The site on ribonuclease VapC from Halobacteria poses a mixed chemical problem. On a largely helical surface, leucine, methionine and valine side chains lie alongside glutamates and an arginine, so an antibody Fv has to cover greasy patches while accommodating charged groups that are costly to take out of water. All structures and outcomes here are computational predictions, with no experimental measurement behind them.

The target: MLLDTSFLIDLMNGEEGAVEKARELEADLVQQRLSAMTLFELYYGIARASRSAEERETVESVLASKPIHPADTAVMRKAGRLSGELANDGTPVGDVIIAATAQVVDEPVLTRNESDFDRLGVDIESY

The starting Fv: VH: QVQLVQSGAEVKKPGASVKVSCKAFGYDFDWYIIHWVRQAPGQGLEWVGWIFPLFGKTNYAQKFQGRVTMTRDTSISTAYMELSRLRSDDTAVYYCARMDTKDLYFDIWGQGTMVTVSS VL: DIQMTQSPSSVSASVGDRVTIACRASESTDGKANWYQQRPGKAPQLLIYATSNLASGVPSRFSGSGSGTDFTLTINSLQPEDFATYYCQQHDNSRSTFGGGTKLEIK

A model of the two together, with the target as the first chain:
């Protein structure tokens, strides 16, 4: 399971659907993987928002507990192709990189934003 | 034997603070949001707020914003509610309750902690 | 915040009677309400969750129904142990709200 950034934010905020889904994944021993793009997005958010030390520690704890797939040549080649096919459609580059990562590792994307991933040719898991 | 066990009754003067504890047994404490609900004598149930123990995130009813602080210690499976600048109308039984993650009902309640505020 | 308006505030009834308690949300929700029974000096106990599902160990004389903003708890053939206070509750947008309660007293 590749976790979208929005899922992790919802989980850290105690959003009930995200909490239940995360508990199920833990109980079923489902592998929970992150894109390197999620790392970028979470640290970008910390820098923009002047987050407390506690909030930063929470983000760092989540990032340390889950394997992060690198944005390597294979991911960035797929992301470039996907982005080119979507020209002028407005899809954020971050979502394209996450979807490309999901294709490389052959895993569904767990997201609240199903419509954002629908055109990216990945399997979607919602919560 | 899933249960929540709360600290004992407290008598406080106006302007003081009180800290009530809620210890969880028989389940994975970190994964279940703990709500605090109070009941003044002869009155209905009033929601105070919740804490998510895994990350310590809190959400407070607006009435209590600025006076309530909810914390937890995951190493001892215990949640806390602290209410400051106490008034006589804060006299109530304070309950902790565990929320079910699917259907969002309160399935396990603590026995309640009576807090009496009197001059 | 969503308000839960519960009626009646009290009802006097006899053993064997049928009693209906109403609860109305101020807004349309995801269509679910929970019901609790509270006996004097005790913590509340779950009776019904997600509008119509009986909690474990709750007698079949209790039932719940409703949709949208309107929810109902029905007790068929009241028993002596049913004389208590009943609360409806909903949880939406990460906030909980209780109805004002209905005290059920023996006639």
């Amino acid at each position: 399971m590749l976790l979208d950034t929005s899922f992790l934010i919802d989980l850290m905020n105690g959003e009930e659907g995200a909490v239940e889904k995360a508990r199920e994944l833990e109980a079923d021993l489902v592998q929970q993987r992150l894109s390197a793009m999620t790392l970028f997005e979470l640290y970008y958010g910390i820098a923009r928002a002047s987050r407390s030390a506690e909030e930063r520690e929470t983000v760092e704890s989540v990032l340390a507990s889950k394997p992060i797939h690198p944005a390597d040549t294979a991911v960035m080649r797929k992301a470039g192709r996907l982005s080119g096919e979507l020209a002028n459609d407005g899809t954020p580059v971050g979502d394209v990189i996450i979807a490309a990562t999901a294709q490389v590792v052959d895993e569904p994307v767990l997201t609240r934003n199903e419509s954002d991933f629908d055109r990216l040719g990945v399997d979607i898991e919602s919560y | 034997q899933v249960q929540l066990v709360q600290s004992g009754a407290e008598v406080k003067k106006p302007g003081a603070s009180v800290k009530v504890s809620c210890k969880a047994f028989g389940y994975d404490f970190d994964w279940y949001i703990i709500h605090w609900v109070r009941q003044a004598p002869g009155q209905g149930l009033e929601w105070v707020g919740w804490i998510f123990p895994l990350f310590g995130k809190t959400n407070y009813a607006q009435k209590f914003q600025g006076r309530v602080t909810m914390t937890r210690d995951t190493s001892i499976s215990t949640a806390y509610m602290e209410l400051s600048r106490l008034r006589s109308d804060d006299t109530a039984v304070y309950y902790c309750a565990r929320m079910d993650t699917k259907d969002l009902y309160f399935d396990i309640w603590g026995q309640g902690t009576m807090v009496t505020v009197s001059s | 915040d969503i308000q839960m308006t519960q009626s009646p505030s009290s009802v006097s009834a006899s053993v064997g009677d049928r009693v209906t308690i109403a609860c109305r949300a101020s807004e349309s929700t995801d269509g679910k309400a929970n019901w609790y029974q509270q006996r004097p000096g005790k913590a509340p106990q779950l009776l019904i969750y997600a509008t119509s599902n009986l909690a474990s160990g709750v007698p079949s004389r209790f039932s719940g129904s409703g949709s949208g903003t309107d929810f109902t708890l029905t007790i068929n053939s009241l028993q002596p142990e049913d004389f208590a206070t009943y609360y409806c509750q909903q949880h939406d947008n990460s906030r909980s709200t209780f109805g004002g309660g209905t005290k059920l007293e023996i006639k």

Antibody residues carry H: or L: for the heavy or light chain, and target residues have no prefix. Numbering is sequential along each chain. Each mutant is made from and compared with the working design, the best so far, which at first is the starting Fv.

We begin in CDR-H2 with H:Phe52→Tyr and H:Lys57→Phe. The phenylalanine lies against Leu11, Gly14 and Val19, and the lysine against Asn13. According to the model, the pair probably impairs recognition severely, and it is set aside. No reliable pose emerges. A hydroxyl may be unwelcome on that nonpolar patch, or a rigid ring may suit Asn13 poorly, but the two effects cannot be separated.

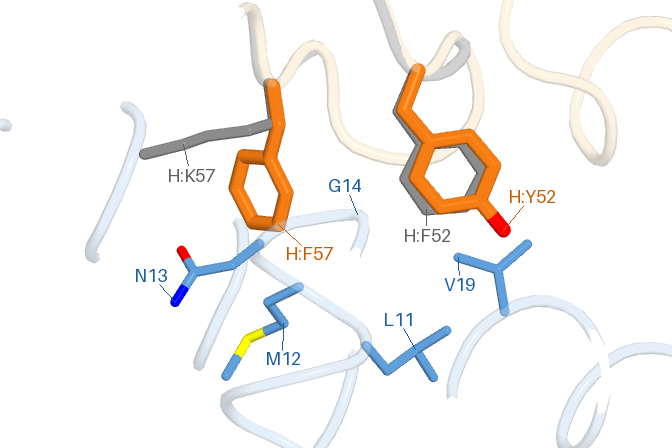
H:Phe52→Tyr and H:Lys57→Phe overlaid on the earlier pose near Leu11, Asn13, Gly14 and Val19, with old side chains gray, new ones orange and target residues blue. Dashes in these pictures mark polar contacts in a single prediction; some don't hold up in repeat predictions, and the text doesn't count them.

In CDR-H3, H:Met99→Tyr and H:Lys102→Tyr replace a methionine that rests on Glu16 and a lysine that grazes Glu20. Judged against the working design, this mutant has greatly diminished predicted binding and is dropped. The complex cannot be placed with confidence. Two aromatic rings could crowd the loop, and losing a positive charge beside glutamates could add to the cost.

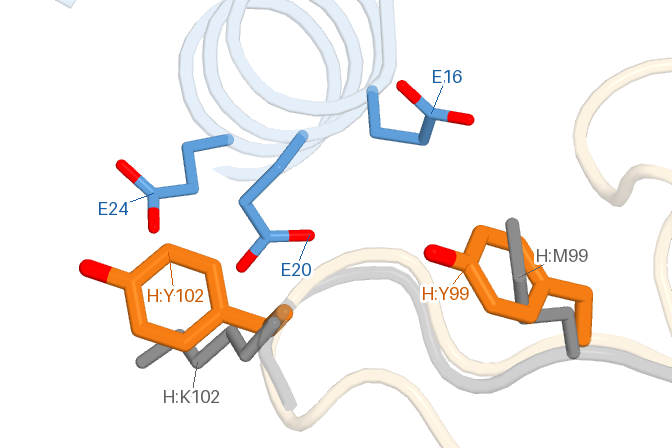
H:Met99→Tyr and H:Lys102→Tyr on the earlier pose, with Glu16, Glu20 and Glu24.

H:Lys57→Arg alters only the side chain that meets Asn13. Predicted affinity declines steeply, so lysine stays. There is no dependable structure to inspect, but since the charge is preserved, I suspect that the broader guanidinium group does not fit where the slimmer lysine does.

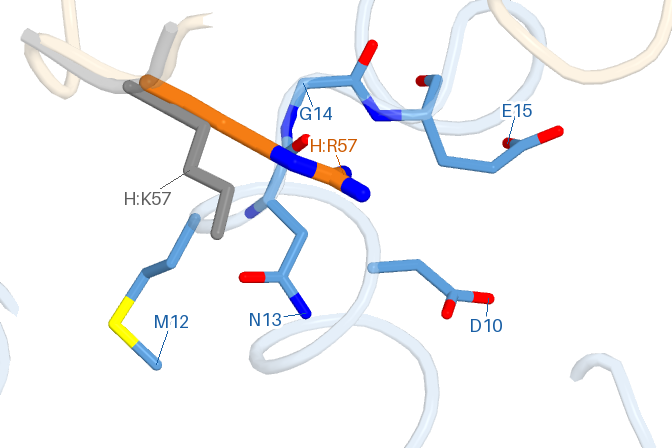
H:Lys57→Arg on the earlier pose, beside Asp10, Asn13 and Glu15.

The light chain receives L:Ala33→Val and L:His91→Asn. The alanine, in CDR-L1, has no persistent target contact, while the CDR-L3 histidine leans on Glu16 and hydrogen-bonds to it. The mutant is computed to be far worse than the working design and is discarded. Its pose is uncertain. Asparagine may be too short to reach the carboxylate, or valine may disturb the packing beneath the loops.

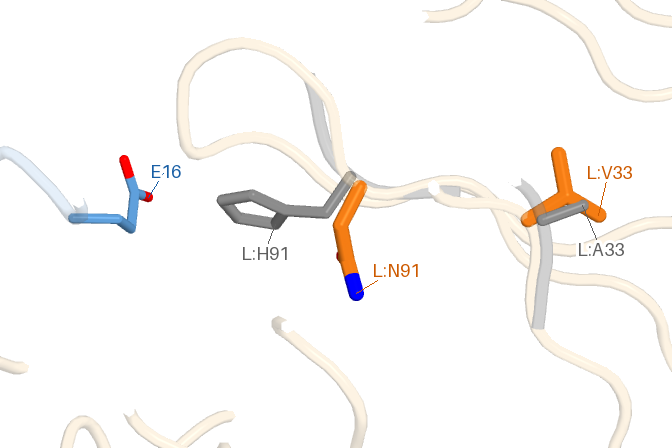
L:Ala33→Val and L:His91→Asn on the earlier pose, with Glu16.

Next come H:Asp30→Thr in CDR-H1 and L:Asn53→Lys in CDR-L2, where neither original residue steadily touches the target. Together they seem to help predicted binding a great deal, and this mutant becomes the working design. The new side chains make no steady contact either. Elsewhere, the backbone of H:Trp31 gains a hydrogen bond to Arg23, and H:Thr101 shifts its packing from Glu20 to Glu16. Both substitutions make the Fv more positive, which could suit this acidic site, and the threonine may adjust its loop. The contacts do not settle the cause, and neither substitution can take the credit alone.

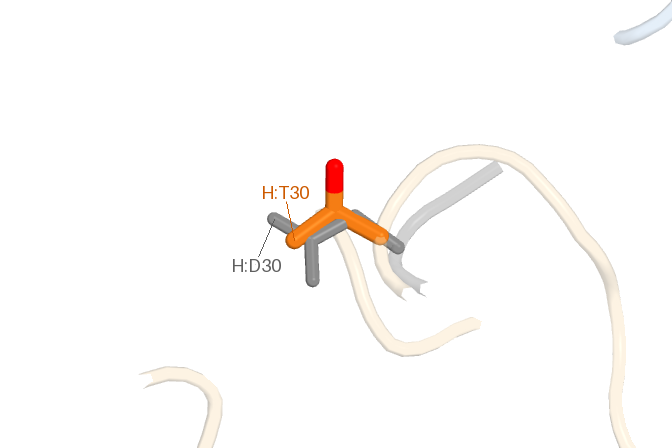
H:Asp30→Thr, with no target residue near enough to draw.

On that background, L:Ser94→Tyr replaces a CDR-L3 serine that hydrogen-bonds to Glu16. The model suggests that recognition is left about as it was, and the working design keeps serine. Tyrosine gives up the hydrogen bond and lies against Glu15. Either the new contact compensates, or the bond was worth little.

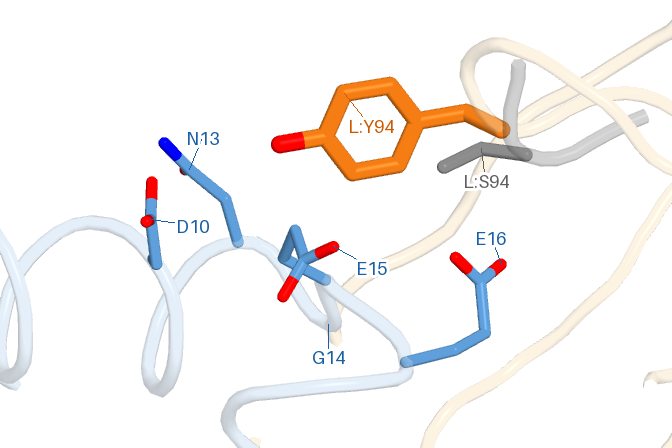
L:Ser94→Tyr near Asn13, Gly14, Glu15 and Glu16.

Another mutant combines H:Trp31→Leu with H:Thr101→Asp. Besides making its backbone bond, the tryptophan spreads over Ala22, Arg23 and Glu26. The CDR-H3 threonine touches Glu16 and hydrogen-bonds to Glu20 and Arg23. Relative to the working design, the pair confers much weaker modelled binding and is not kept. No trustworthy pose results. Leucine probably cannot cover the helix as an indole does, and aspartate would bring a negative charge between glutamates; either could be responsible.

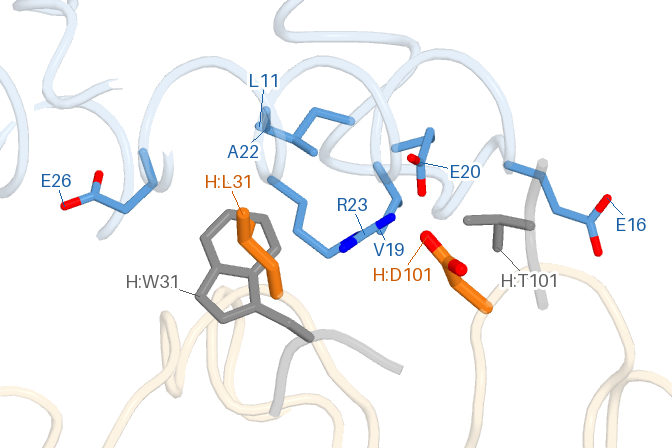
H:Trp31→Leu and H:Thr101→Asp with Glu16, Glu20, Ala22, Arg23 and Glu26.

H:Thr101→Arg changes that same threonine, the neighbour of Glu16, Glu20 and Arg23, by itself. Expected affinity falls far below that of the working design, which stands. The model finds no convincing placement. A positive charge looks attractive beside glutamates, but Arg23 is there too, and a space suited to threonine may not hold so long a side chain.

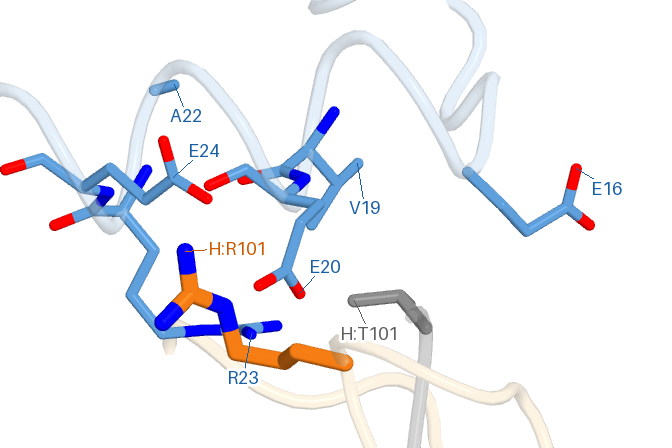
H:Thr101→Arg on the earlier pose, among Glu16, Val19, Glu20 and Arg23.

H:Phe52→Gly takes away the ring that sits over Leu11, Gly14 and Val19. The prediction comes out far worse, and phenylalanine is retained. Although the pose is unresolved, this single substitution does implicate the side chain. Gly14 lets a ring approach the target backbone closely, and removing the ring presumably sacrifices that buried surface while loosening CDR-H2.

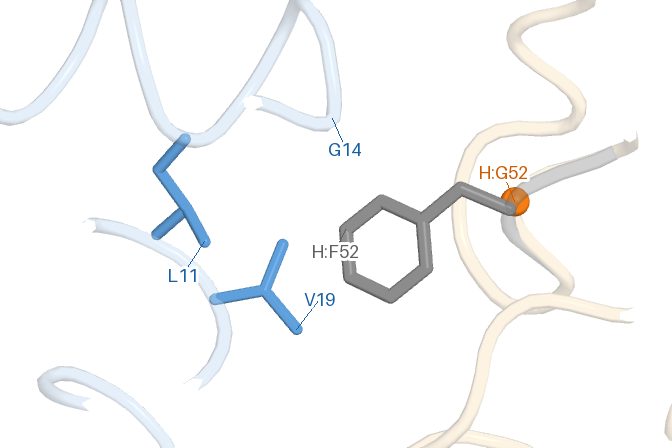
H:Phe52→Gly on the earlier pose, facing Leu11, Gly14 and Val19.

H:Ile33→Leu and H:Lys102→Arg are tried together. The CDR-H1 isoleucine only brushes Gly14, Glu16 and Val19, as the lysine does Glu20. The pair seems to hurt predicted binding and is left behind. Yet leucine now packs against Glu16, and arginine lies along Glu20, forming salt bridges with it and Glu24. These contacts do not explain the loss. Exposed salt bridges often barely repay their desolvation, and isoleucine's branching may support the neighbouring loops, but both ideas are conjecture here.

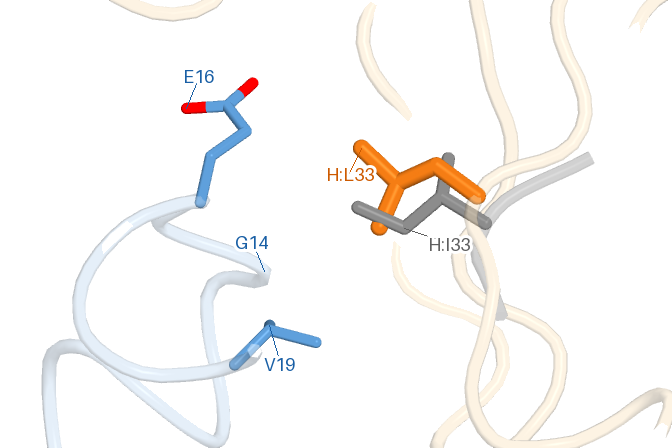
H:Ile33→Leu beside Gly14, Glu16 and Val19.

H:Lys57→Arg returns, now alongside H:Thr30 and L:Lys53, with the original lysine still resting on Asn13. By the model's account it probably damages recognition badly, and it is rejected. Once more there is no secure pose. The same result in two backgrounds strengthens the inference that side-chain shape matters here, beyond charge.

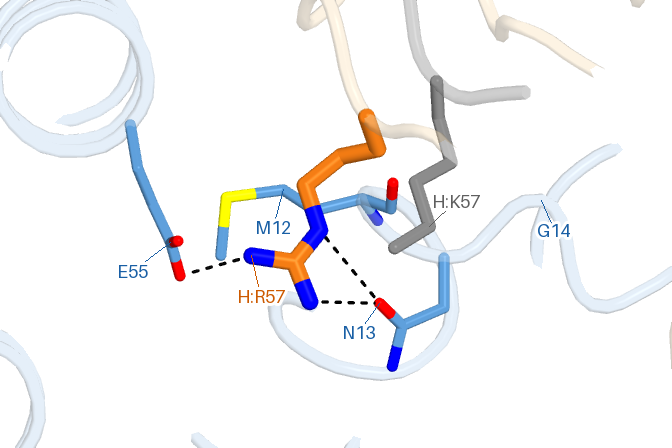
H:Lys57→Arg with Met12, Asn13, Gly14 and Glu55.

H:Thr101→Ile keeps a branched side chain beside Glu16 but replaces the residue that hydrogen-bonds to Glu20 and Arg23. Compared with the working design, it confers sharply diminished predicted binding, so threonine remains. Isoleucine packs against Glu16, Val19, Glu20 and Arg23 without those bonds. Nearby, H:Tyr32 gains a hydrogen bond to Arg23 and H:Lys102 settles on Glu20. However, the H:Trp31 backbone bond disappears, as do the contacts of H:Trp50 with Gly14 and H:Phe52 with Leu11. The larger, nonpolar group probably covers charged atoms without satisfying them and nudges the rest of the interface out of place.

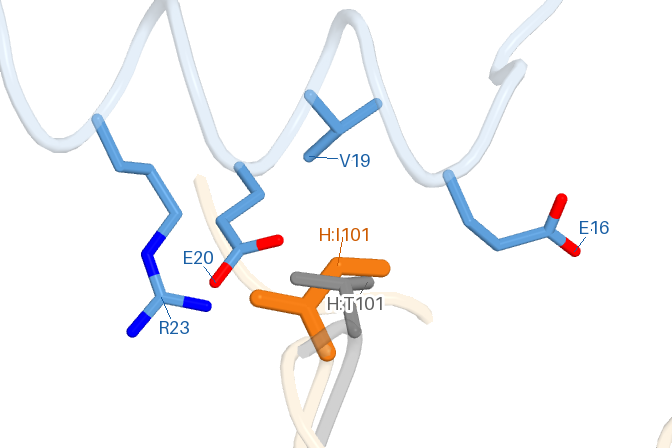
H:Thr101→Ile among Glu16, Val19, Glu20 and Arg23.

H:Met99→Leu replaces a CDR-H3 methionine that, in the working design, only just reaches Glu16. Computed affinity improves, and this mutant becomes the working design. Leucine makes a fuller contact with Glu16. It is about the size of methionine but less flexible, so it may fit against the glutamate's methylene groups at a smaller entropic cost.

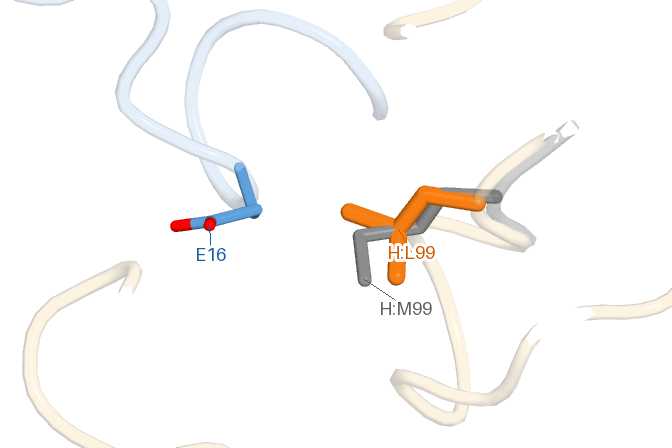
H:Met99→Leu next to Glu16.

L:Ser94→Gly removes the side chain of the serine that hydrogen-bonds to Glu16. The mutant is predicted to be roughly equivalent to the working design, and the substitution is not carried forward. Glycine keeps only a glancing contact with Glu16. With both tyrosine and glycine tolerated, the serine's hydrogen bond probably contributes little.

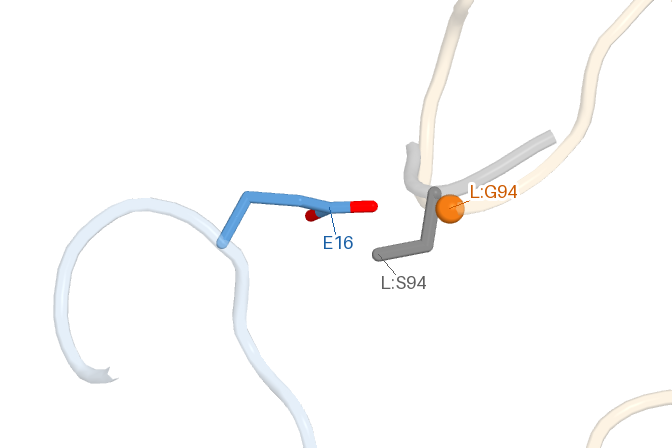
L:Ser94→Gly next to Glu16.

Back in CDR-H2, H:Phe55→Arg is paired with H:Lys57→Ser. The phenylalanine nestles among Leu11, Met12, Thr58 and Val62, while the lysine meets Asn13. The combination seems to hurt modelled binding greatly and is not adopted. No credible pose is available. Arginine would put a charge on a mostly hydrophobic patch, and serine may fall short of Asn13, though neither is tested alone.

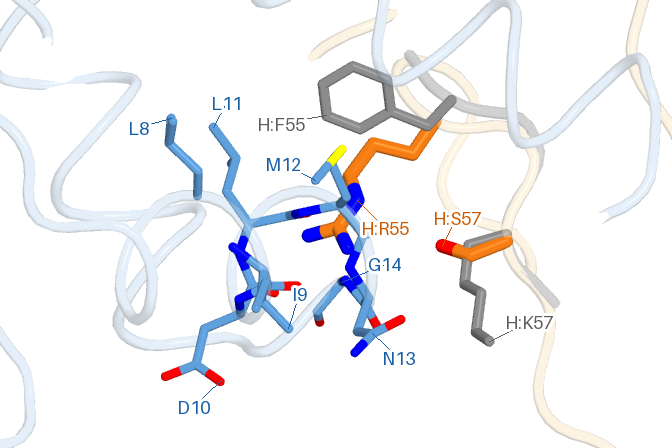
H:Phe55→Arg and H:Lys57→Ser on the earlier pose, near Leu11, Met12 and Asn13.

The best design of the series carries H:Asp30→Thr, H:Met99→Leu and L:Asn53→Lys. It ranks far above the starting Fv in predicted binding, and its interface is modelled with confidence.

Its sequence: VH: QVQLVQSGAEVKKPGASVKVSCKAFGYDFTWYIIHWVRQAPGQGLEWVGWIFPLFGKTNYAQKFQGRVTMTRDTSISTAYMELSRLRSDDTAVYYCARLDTKDLYFDIWGQGTMVTVSS VL: DIQMTQSPSSVSASVGDRVTIACRASESTDGKANWYQQRPGKAPQLLIYATSKLASGVPSRFSGSGSGTDFTLTINSLQPEDFATYYCQQHDNSRSTFGGGTKLEIK

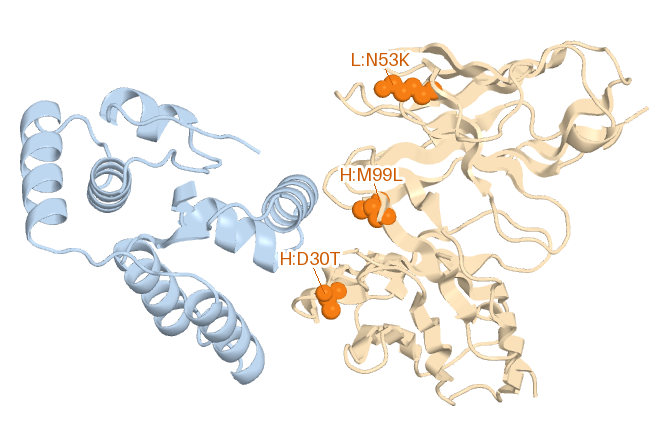
The whole final complex, with the target pale blue, the Fv pale orange and side chains that differ from the start as orange spheres.

Against this target, the predictions favor aromatic cover for the nonpolar surfaces: H:Phe52 over Leu11, Gly14 and Val19, H:Phe55 among Leu11, Met12, Thr58 and Val62, and H:Trp31 across Ala22, Arg23 and Glu26. The case is most direct for H:Phe52, since the other two change only in double mutants. At the charged centre they favor a small hydrogen-bonding threonine at H:101, linking Glu20 and Arg23. Around Glu16, leucine is preferred to methionine at H:99, with H:Leu104 packing alongside and L:His91 supplying a hydrogen bond. Lysine is preferred at H:57, and H:Thr30 and L:Lys53 are favored as a pair outside the direct contacts, while L:94 accepts both large and small residues.

The predictions argue against stripping the aromatic rings, putting a bulky or charged residue at H:101, or treating arginine as interchangeable with lysine at H:57. They also give no reason to pursue extra contacts for their own sake, since a mutant can gain packing or salt bridges here and still be expected to bind less well.